Biochemist: Our target is the chloroplastic UV-B-induced protein At3g17800 from Arabidopsis thaliana, and the binder is a nanobody.

The target sequence is: ASSASNDASSGSSPKPIAPLQLQSPAGQFLSQILVSHPHLVPAAVEQQLEQLQTDRDSQGQNKDSASVPGTDIVLYRRIAELKENERRRTLEEILYALVVQKFMEANVSLVPSVSPSSDPSGRVDTWPTKVEKLERLHSPEMYEMIHNHLALILGSRMGDLNSVAQISKLRVGQVYAASVMYGYFLKRVDQRFQLEKTMKILPGGSDESKTSVEQAEGTATYQAAVSSHPEVGAFAGGVSAKGFGSEIKPSRLRSYVMSFDAETLQRYATIRSREAVGIIEKHTEALFGKPEIVITPEGTVDSSKDEQIKISFGGMKRLVLEAVTFGSFLWDVESHVDARYHFVLN

The starting nanobody is: QVQLVESGGGVVQPGRSLRLSCAASGFEFKSYTMGWYRQAPGKQRELVAGISFSGGRYNYADSVQGRFTISRDNSKNTMYLQMNSLKPEDTAVYYCATIKRSPFLKDMDHWGQGTQVTVSS

Predicted complex (target, then binder):
Amino acid sequence: ASSASNDASSGSSPKPIAPLQLQSPAGQFLSQILVSHPHLVPAAVEQQLEQLQTDRDSQGQNKDSASVPGTDIVLYRRIAELKENERRRTLEEILYALVVQKFMEANVSLVPSVSPSSDPSGRVDTWPTKVEKLERLHSPEMYEMIHNHLALILGSRMGDLNSVAQISKLRVGQVYAASVMYGYFLKRVDQRFQLEKTMKILPGGSDESKTSVEQAEGTATYQAAVSSHPEVGAFAGGVSAKGFGSEIKPSRLRSYVMSFDAETLQRYATIRSREAVGIIEKHTEALFGKPEIVITPEGTVDSSKDEQIKISFGGMKRLVLEAVTFGSFLWDVESHVDARYHFVLN
Amino acid sequence: QVQLVESGGGVVQPGRSLRLSCAASGFEFKSYTMGWYRQAPGKQRELVAGISFSGGRYNYADSVQGRFTISRDNSKNTMYLQMNSLKPEDTAVYYCATIKRSPFLKDMDHWGQGTQVTVSS
């Protein structure tokens, strides 16, 4: 699905710069700018946001006239629903374009799809395994949490990245989506942590790296993010998070998050906007496809006919780091856009 | 605004057939994995049959395997359950429900009002 935008002119047709193809008028415009003049994308986004604000102000005027006698209330509500859906799609695609632009600024190419290539090995991971650019995009404290996340996913194979697994494509996609959500959460927490660290108002002991591994808030937050994807723990061959004690390192952000009350933690673990959730869904489906799934009578996903893929543990590490980075960028982009055009509900 | 409306229930004799329909509105029906559930008096609600978003995959509870057939028509936003060789044990309220929109993220379930199926002489 993501390859449909490849224009078939002769010679050097460019590869897609991102798996999701944007379809709204604003999204198509921004896609062209992303390819031709990526440094102009922020300015183009500002223009699109100004148009959205103008449209909202105009709709406020028309809403006042909705009580005019003779107005078909059913038709009016249906028209309003269509306009809201158009606005939502436009916002989703603005967010996506800005995330893609941030990857371009970082000189990191997004994986365009997860599908077998003509590679003789049959592996899906033909992308570069060099991950130093992705690792450097995060604060040291955030990377501590990312490292532990990778340890939970990869298990004992953290040190054997050339090893290849045959695994459900659906499960890889579930890990990817969970990793995006985790990156969003981590960035949100890390921003608060870095501000308080700079202002020297951190809670006592949070800046220390000697945190024990027993009940990590990072682990609890990981479980909350993974609870909708029970197959993530099975990727590493059945070793539980508690069995990874030697691989789990102390984390300063974990100590900091331990100072949060439950209400605050739940709020930070929740994606703020429907548009951000929508982009996570669409991006992941563009990467992995939309598999045919059913639920068993026991309430679990039936993966018995799910496509199997071959992927190296290094390739998997690269995907997870991309996913966390995507979530981190999505938090920043969502916050930036909301400051200019308020759309976040919580 | 999401609506799921079941129809086609009734009282039938053992060995007979019924076809249930679920008309959907207010959401993008073609994107959802869907299911039929049932609840007999005094029992917990159970999944009877599930169908993938395109209709290409499906499964059934053991108790109805071979007798019931689930299907969908995405152009009409409708899901069906063909129930053949009905037994008194099939007596229940049958519910249409959404199961998943995204295979990668958690979704909220939406349920219909239910339609009564009674199998008795």
């Amino acid at each position: 699905a993501s390859s449909a935008s490849n224009d078939a002119s002769s010679g050097s047709s460019p590869k897609p710069i991102a798996p999701l193809q944007l379809q709204s008028p604003a999204g198509q415009f921004l896609s062209q700018i992303l390819v031709s003049h990526p440094h102009l994308v922020p300015a183009a986004v500002e223009q699109q946001l100004e148009q959205l604000q103008t449209d909202r102000d105009s709709q406020g005027q028309n809403k006042d006239s909705a009580s005019v006698p003779g107005t078909d209330i059913v038709l009016y509500r249906r028209i309003a629903e269509l306009k809201e859906n158009e606005r939502r799609r436009t916002l989703e695609e603005i967010l996506y374009a800005l995330v893609v632009q941030k990857f371009m600024e970082a000189n990191v190419s997004l994986v365009p799809s997860v599908s077998p290539s003509s590679d003789p090995s049959g592996r899906v991971d033909t992308w570069p395994t060099k991950v130093e650019k992705l690792e450097r995009l995060h604060s040291p404290e955030m990377y501590e949490m990312i490292h532990n996340h990778l340890a939970l996913i990869l298990g004992s194979r953290m040190g054997d990245l050339n090893s290849v697994a045959q695994i459900s494509k659906l499960r890889v996609g579930q890990v990817y989506a969970a990793s995006v959500m985790y990156g969003y959460f981590l960035k949100r927490v890390d921003q608060r942590f870095q501000l308080e660290k700079t202002m020297k108002i951190l809670p006592g002991g949070s800046d220390e790296s000697k945190t024990s591994v027993e009940q990590a808030e990072g682990t609890a937050t990981y479980q909350a993010a993974v609870s909708s994807h029970p197959e993530v723990g099975a990727f590493a061959g059945g070793v539980s998070a508690k069995g990874f004690g030697s691989e789990i390192k102390p984390s300063r952000l974990r100590s900091y998050v331990m100072s949060f009350d439950a209400e605050t933690l739940q709020r930070y673990a929740t994606i703020r906007s429907r548009e951000a959730v929508g982009i996570i869904e669409k991006h992941t489906e563009a990467l992995f496809g939309k598999p045919e799934i059913v639920i068993t009578p026991e309430g679990t996903v039936d993966s018995s006919k799910d496509e199997q893929i071959k992927i190296s543990f290094g390739g998997m590490k690269r995907l997870v780091l991309e996913a966390v980075t995507f979530g981190s960028f999505l938090w920043d982009v969502e916050s930036h856009v909301d400051a200019r055009y308020h759309f976040v509900l919580n | 605004q999401v609506q799921l409306v079941e129809s086609g229930g009734g009282v039938v004799q053992p060995g007979r057939s019924l076809r249930l329909s679920c008309a959907a509105s207010g959401f993008e029906f073609k994107s959802y994995t869907m299911g039929w559930y049932r609840q007999a008096p005094g029992k917990q609600r159970e999944l009877v049959a599930g169908i993938s978003f395109s209709g290409g995959r499906y499964n059934y509870a053991d108790s109805v395997q071979g007798r019931f057939t689930i299907s969908r028509d995405n152009s009409k936003n409708t899901m069906y359950l063909q129930m053949n060789s009905l037994k008194p044990e099939d007596t229940a309220v049958y519910y249409c429900a959404t199961i998943k929109r995204s295979p990668f993220l958690k979704d909220m379930d939406h349920w219909g009002q239910g339609t009564q199926v009674t199998v008795s002489s």

Where is the site?

Structural biologist: It combines a helical surface, including target Q174 and E281, with a loop running from G289 to K305. Numbering is sequential along each chain, with no antibody scheme. All structures and changes in binding here come from computation, not measurement.

Biochemist: What happens with K100→F in the nanobody's CDR3?

Structural biologist: K100 rests against target I293. The mutant is far less likely to bind, by the model. It has no reliable placement, so contacts cannot explain the loss.

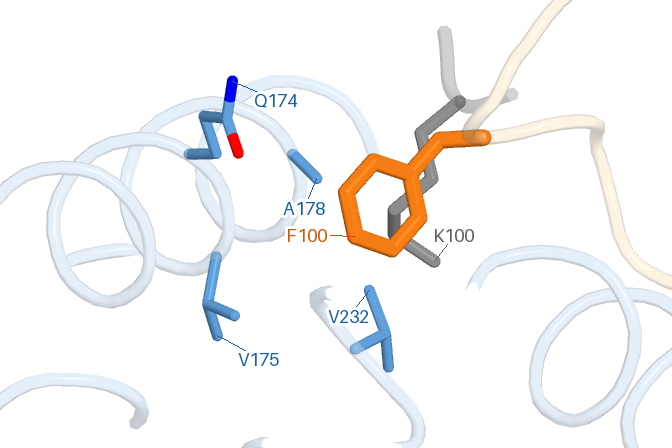
K100→F is shown with target Q174, V175, A178 and V232, with the old side chain gray, the new one orange and target residues blue. These views use one predicted model apiece and draw its polar contacts as dashes; the discussion ignores those that don't recur across predictions.

Biochemist: And K100→L?

Structural biologist: Replacing the same I293 contact with leucine is predicted to diminish binding sharply, again leaving the placement uncertain. Perhaps a purely hydrophobic side chain is unsuitable here.

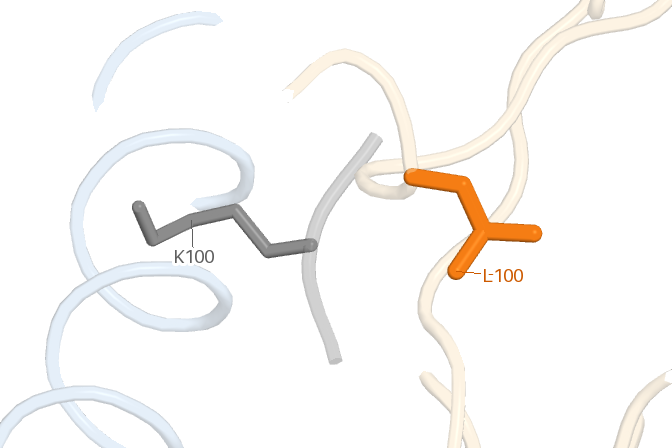
K100→L is shown in close-up.

Biochemist: What about K100→Y?

Structural biologist: Exchanging that lysine beside I293 for tyrosine is predicted to boost binding, and this becomes the working design. Y100 touches target I293 and V301, although binder T33, R57 and R101 each lose a hydrogen bond. Since phenylalanine fares badly, the position may need a polar tip, which lysine and tyrosine share.

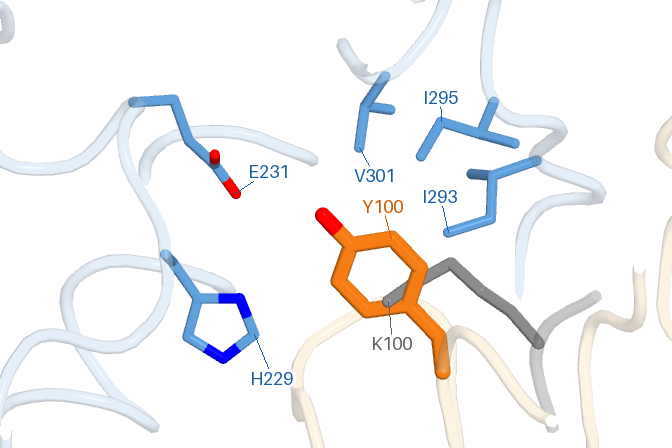
K100→Y is shown with target I293, I295 and V301.

Biochemist: How does T33→Q fare in CDR1?

Structural biologist: In the working design, T33 only grazes target I293 and V294. The mutant is far inferior by the score, with no dependable pose. The longer glutamine may not fit so close to the loop.

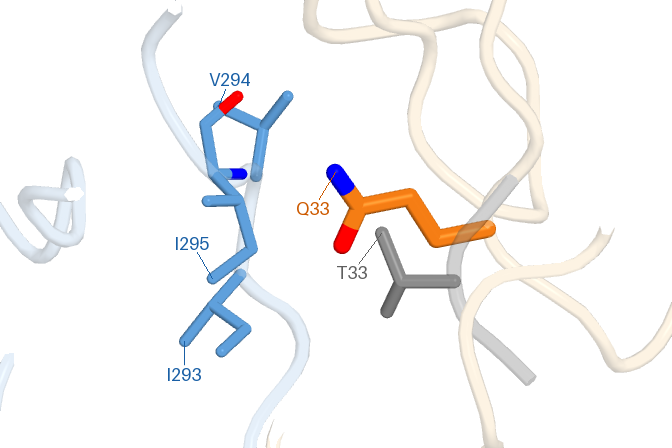
T33→Q is shown with target I293, V294 and I295.

Biochemist: And F53→I in CDR2?

Structural biologist: F53 lies against target K290 and E292. The edit is predicted to destabilize the complex greatly. No clear arrangement emerges, but a flat ring plausibly covers those long side chains better than branched isoleucine does.

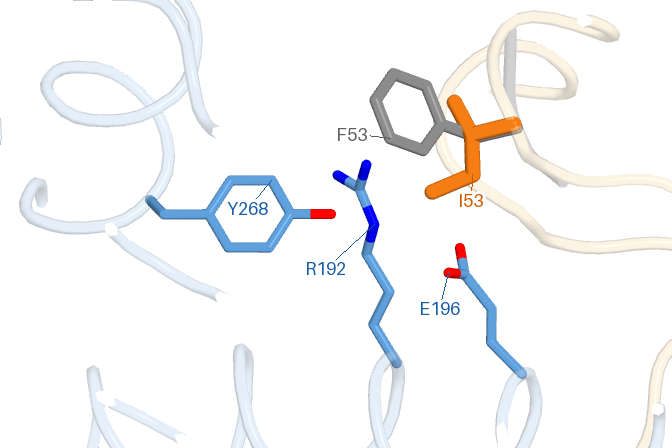
F53→I is shown with target R192, E196 and Y268.

Biochemist: What does Y58→E do?

Structural biologist: Y58 just brushes target V294. The mutant is less likely to bind, by the model. E58 keeps that marginal contact, while binder T33 and R57 regain hydrogen bonds. However, R57 nears the like-charged target K305, and binder F104 loses contact with target F288. These mixed changes offer no clear explanation.

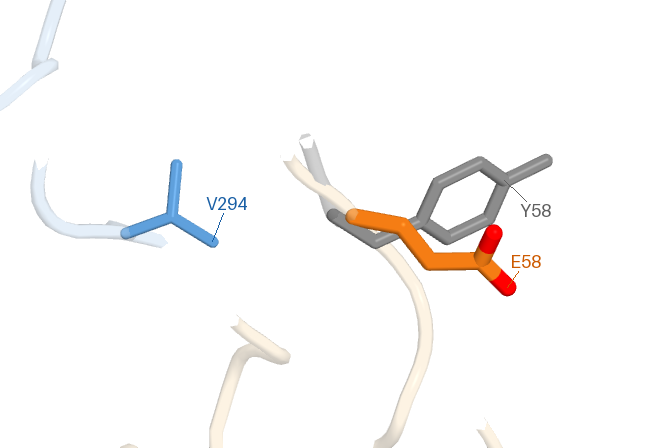
Y58→E is shown with target V294.

Biochemist: What about F53→Y?

Structural biologist: The old ring contacts target K290 and E292. This edit is predicted to stabilize the complex, and it joins Y100 in the working design. Y53 retains both contacts and adds a hydrogen bond to the K290 backbone, the likely source of the gain.

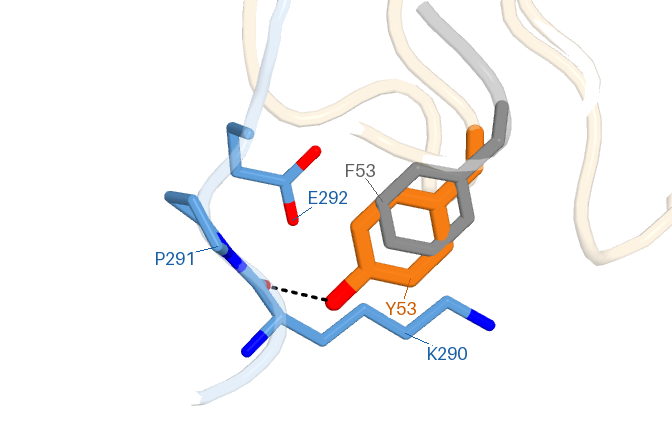
F53→Y is shown with target K290, P291 and E292.

Biochemist: How about G50→I/Y100→F?

Structural biologist: G50 in CDR2 scarcely reaches target V294, while Y100 now sits against I293, I295 and V301. Together the edits are predicted to diminish binding greatly, and the placement is unresolved. Crowding at 50 or losing the hydroxyl at 100 could each be responsible.

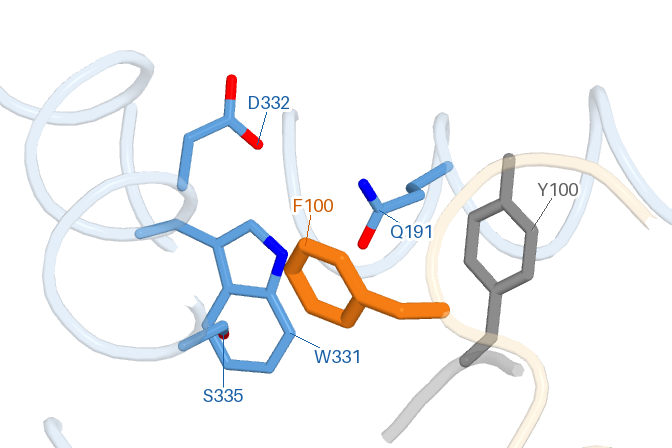
Y100→F is shown with target Q191, W331, D332 and S335.

Biochemist: And Y100→I/L105→V?

Structural biologist: Y100 has those same loop contacts, and L105, also in CDR3, leans on target M181, I280 and E281. By the score, this mutant is far inferior. The nanobody docks differently, with I100 on target S335 and V105 on H336. The shorter side chains may no longer support the original fit, though their effects cannot be separated.

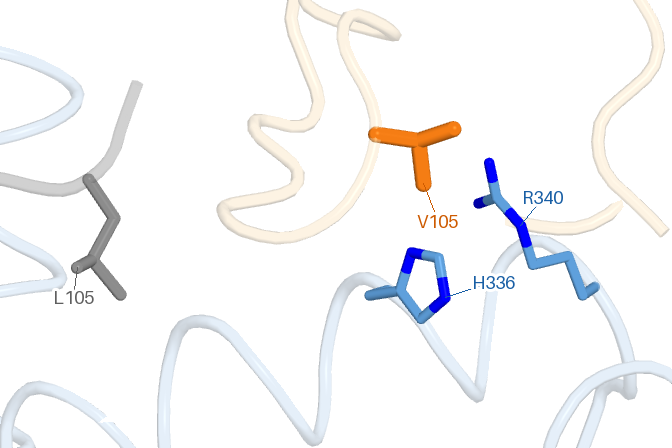
L105→V is shown with target H336 and R340.

Biochemist: What happens with Y53→E?

Structural biologist: Y53 covers target K290 and E292 and bonds to the K290 backbone. The model makes this mutant much less likely to bind and gives it no trustworthy pose. As with isoleucine, the ring is gone, and the new negative charge may also repel E292.

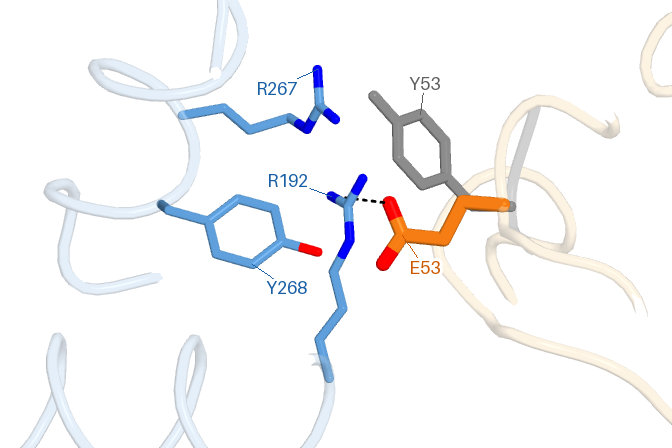
Y53→E is shown with target R192, R267 and Y268.

Biochemist: How does G50→S/F104→Y fare?

Structural biologist: G50 lightly touches target V294, and F104 in CDR3 nestles among target L170, G173, Q174, T284, E285, F288 and P291. The pair is predicted to boost binding greatly, so both edits enter the working design. S50 hydrogen-bonds to the backbone of target I295. Y104 keeps most of the ring's contacts and bonds to the backbones of F288 and G289. Each hydroxyl seems to find a partner while adding little bulk, but neither edit can take the credit alone.

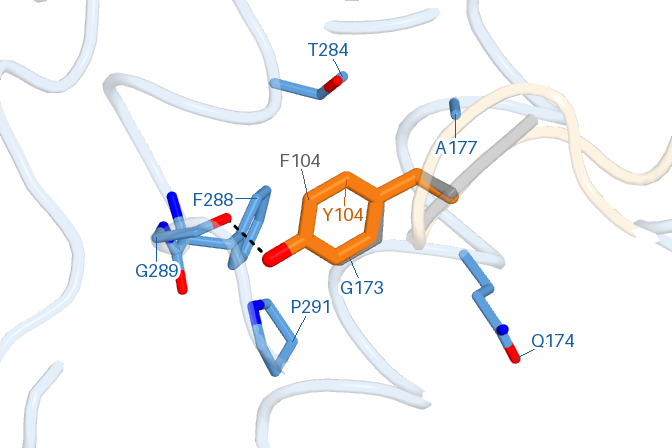
F104→Y is shown with target G173, Q174, T284, F288 and G289.

Biochemist: What about S54→D/Y104→F?

Structural biologist: S54 in CDR2 hydrogen-bonds to target E292, and Y104 to the F288 and G289 backbones. These edits are predicted to destabilize the complex severely. D54 finds no lasting contact, and F104 stays in its pocket without those bonds. The nanobody shifts: its T33 and L47 lose their hold on the loop, while its E28 pairs with target R88. Repulsion between D54 and E292 may compound the loss of the tyrosine hydroxyl.

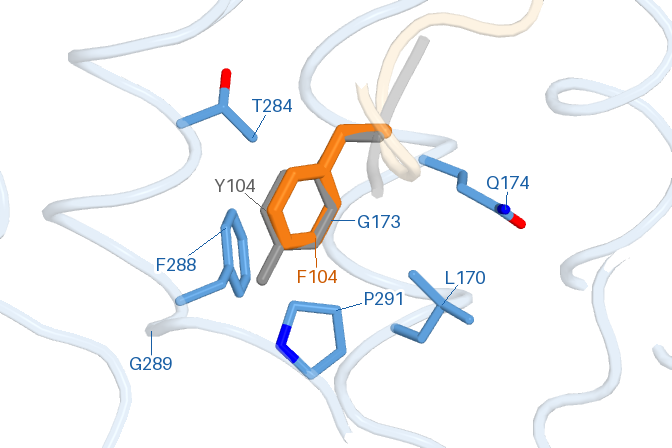
Y104→F is shown with target L170, Q174, T284, F288 and G289.

Biochemist: And R57→K in CDR2?

Structural biologist: R57 forms a salt bridge with target D302, bonds to the E292 backbone, and lies along E292, V294 and K305. The mutant is far inferior by the score. It adopts another pose, in which K57 has no consistent partner. Positive charge alone appears insufficient, perhaps because arginine's broad guanidinium group can engage several partners at once.

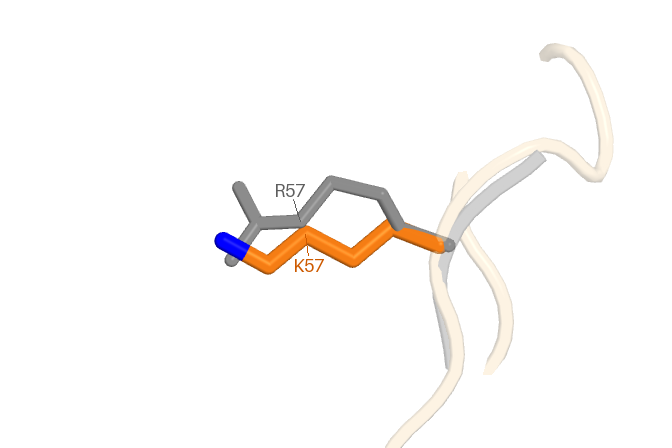
R57→K is shown in close-up.

Biochemist: What does S50→L/L105→N do?

Structural biologist: S50 bonds to the target I295 backbone, and L105 contacts M181, I280 and E281. This mutant is much less likely to bind, by the model. L50 only skims V294 and I295, while N105 hydrogen-bonds to E281 and keeps M181 but loses I280. Binder S31 and N59 gain bonds to the loop, but T33 and L47 lose contacts there. Bulk at 50 may displace the loop, and polarity at 105 may suit its partly hydrophobic patch poorly. Either could dominate.

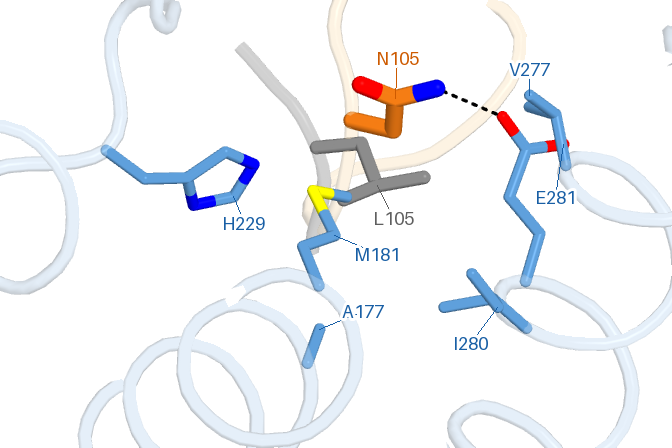
L105→N is shown with target M181, I280 and E281.

Biochemist: How about Y104→S?

Structural biologist: Y104 fills the pocket between the target helices and bonds to F288 and G289. Serine is predicted to diminish binding drastically, and no convincing pose remains. A hydroxyl probably needs the ring to fill the space and carry it to the backbone.

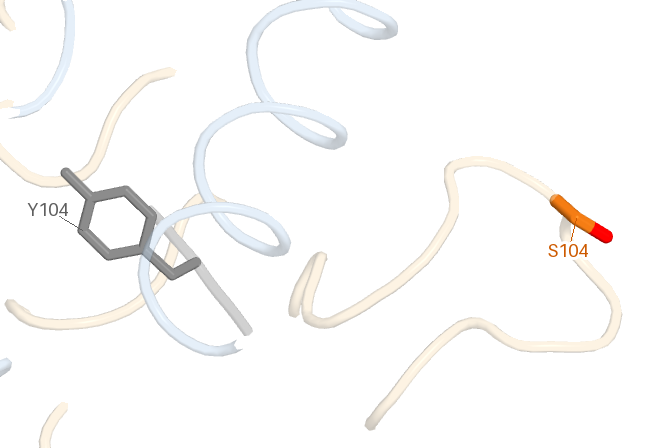
Y104→S is shown in close-up.

Biochemist: Which design ranks highest overall?

Structural biologist: The one carrying G50→S/F53→Y/K100→Y/F104→Y. It is far superior to the start by the score, and its interface is confidently predicted.

Its sequence is: QVQLVESGGGVVQPGRSLRLSCAASGFEFKSYTMGWYRQAPGKQRELVASISYSGGRYNYADSVQGRFTISRDNSKNTMYLQMNSLKPEDTAVYYCATIYRSPYLKDMDHWGQGTQVTVSS

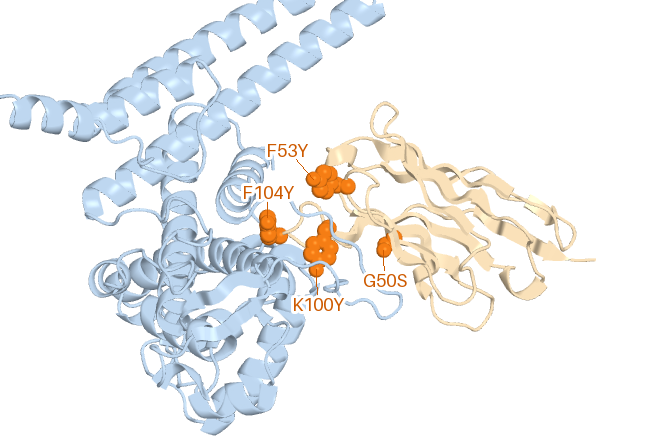
The whole final complex is shown with the target pale blue, the binder pale orange and the side chains that differ from the start as orange spheres.

Biochemist: So what does this target want from a binder?

Structural biologist: The predictions favor close packing combined with hydrogen bonds to the target loop's backbone. That means tyrosine at binder positions 53 and 104 and a small serine at 50, though the gains at 50 and 104 are seen only together. Position 100 also favors tyrosine, apparently for a ring with a polar tip.

Around these, the favored design keeps binder S52 and S54 on target E292, R57 paired with target D302, and a compact T33 beside the loop. On the helices, binder L105 covers target M181 and I280, and binder R101 pairs with E281. The roles of S52 and R101 rest on modelled contacts alone.

The predictions disfavor losing the ring at 53 or 104, purely hydrophobic residues at 100, glutamine at 33, lysine at 57 and glutamate at 58. On the weaker evidence of paired edits, they also argue against bulk at 50, an acid at 54, and a shorter or polar side chain at 105.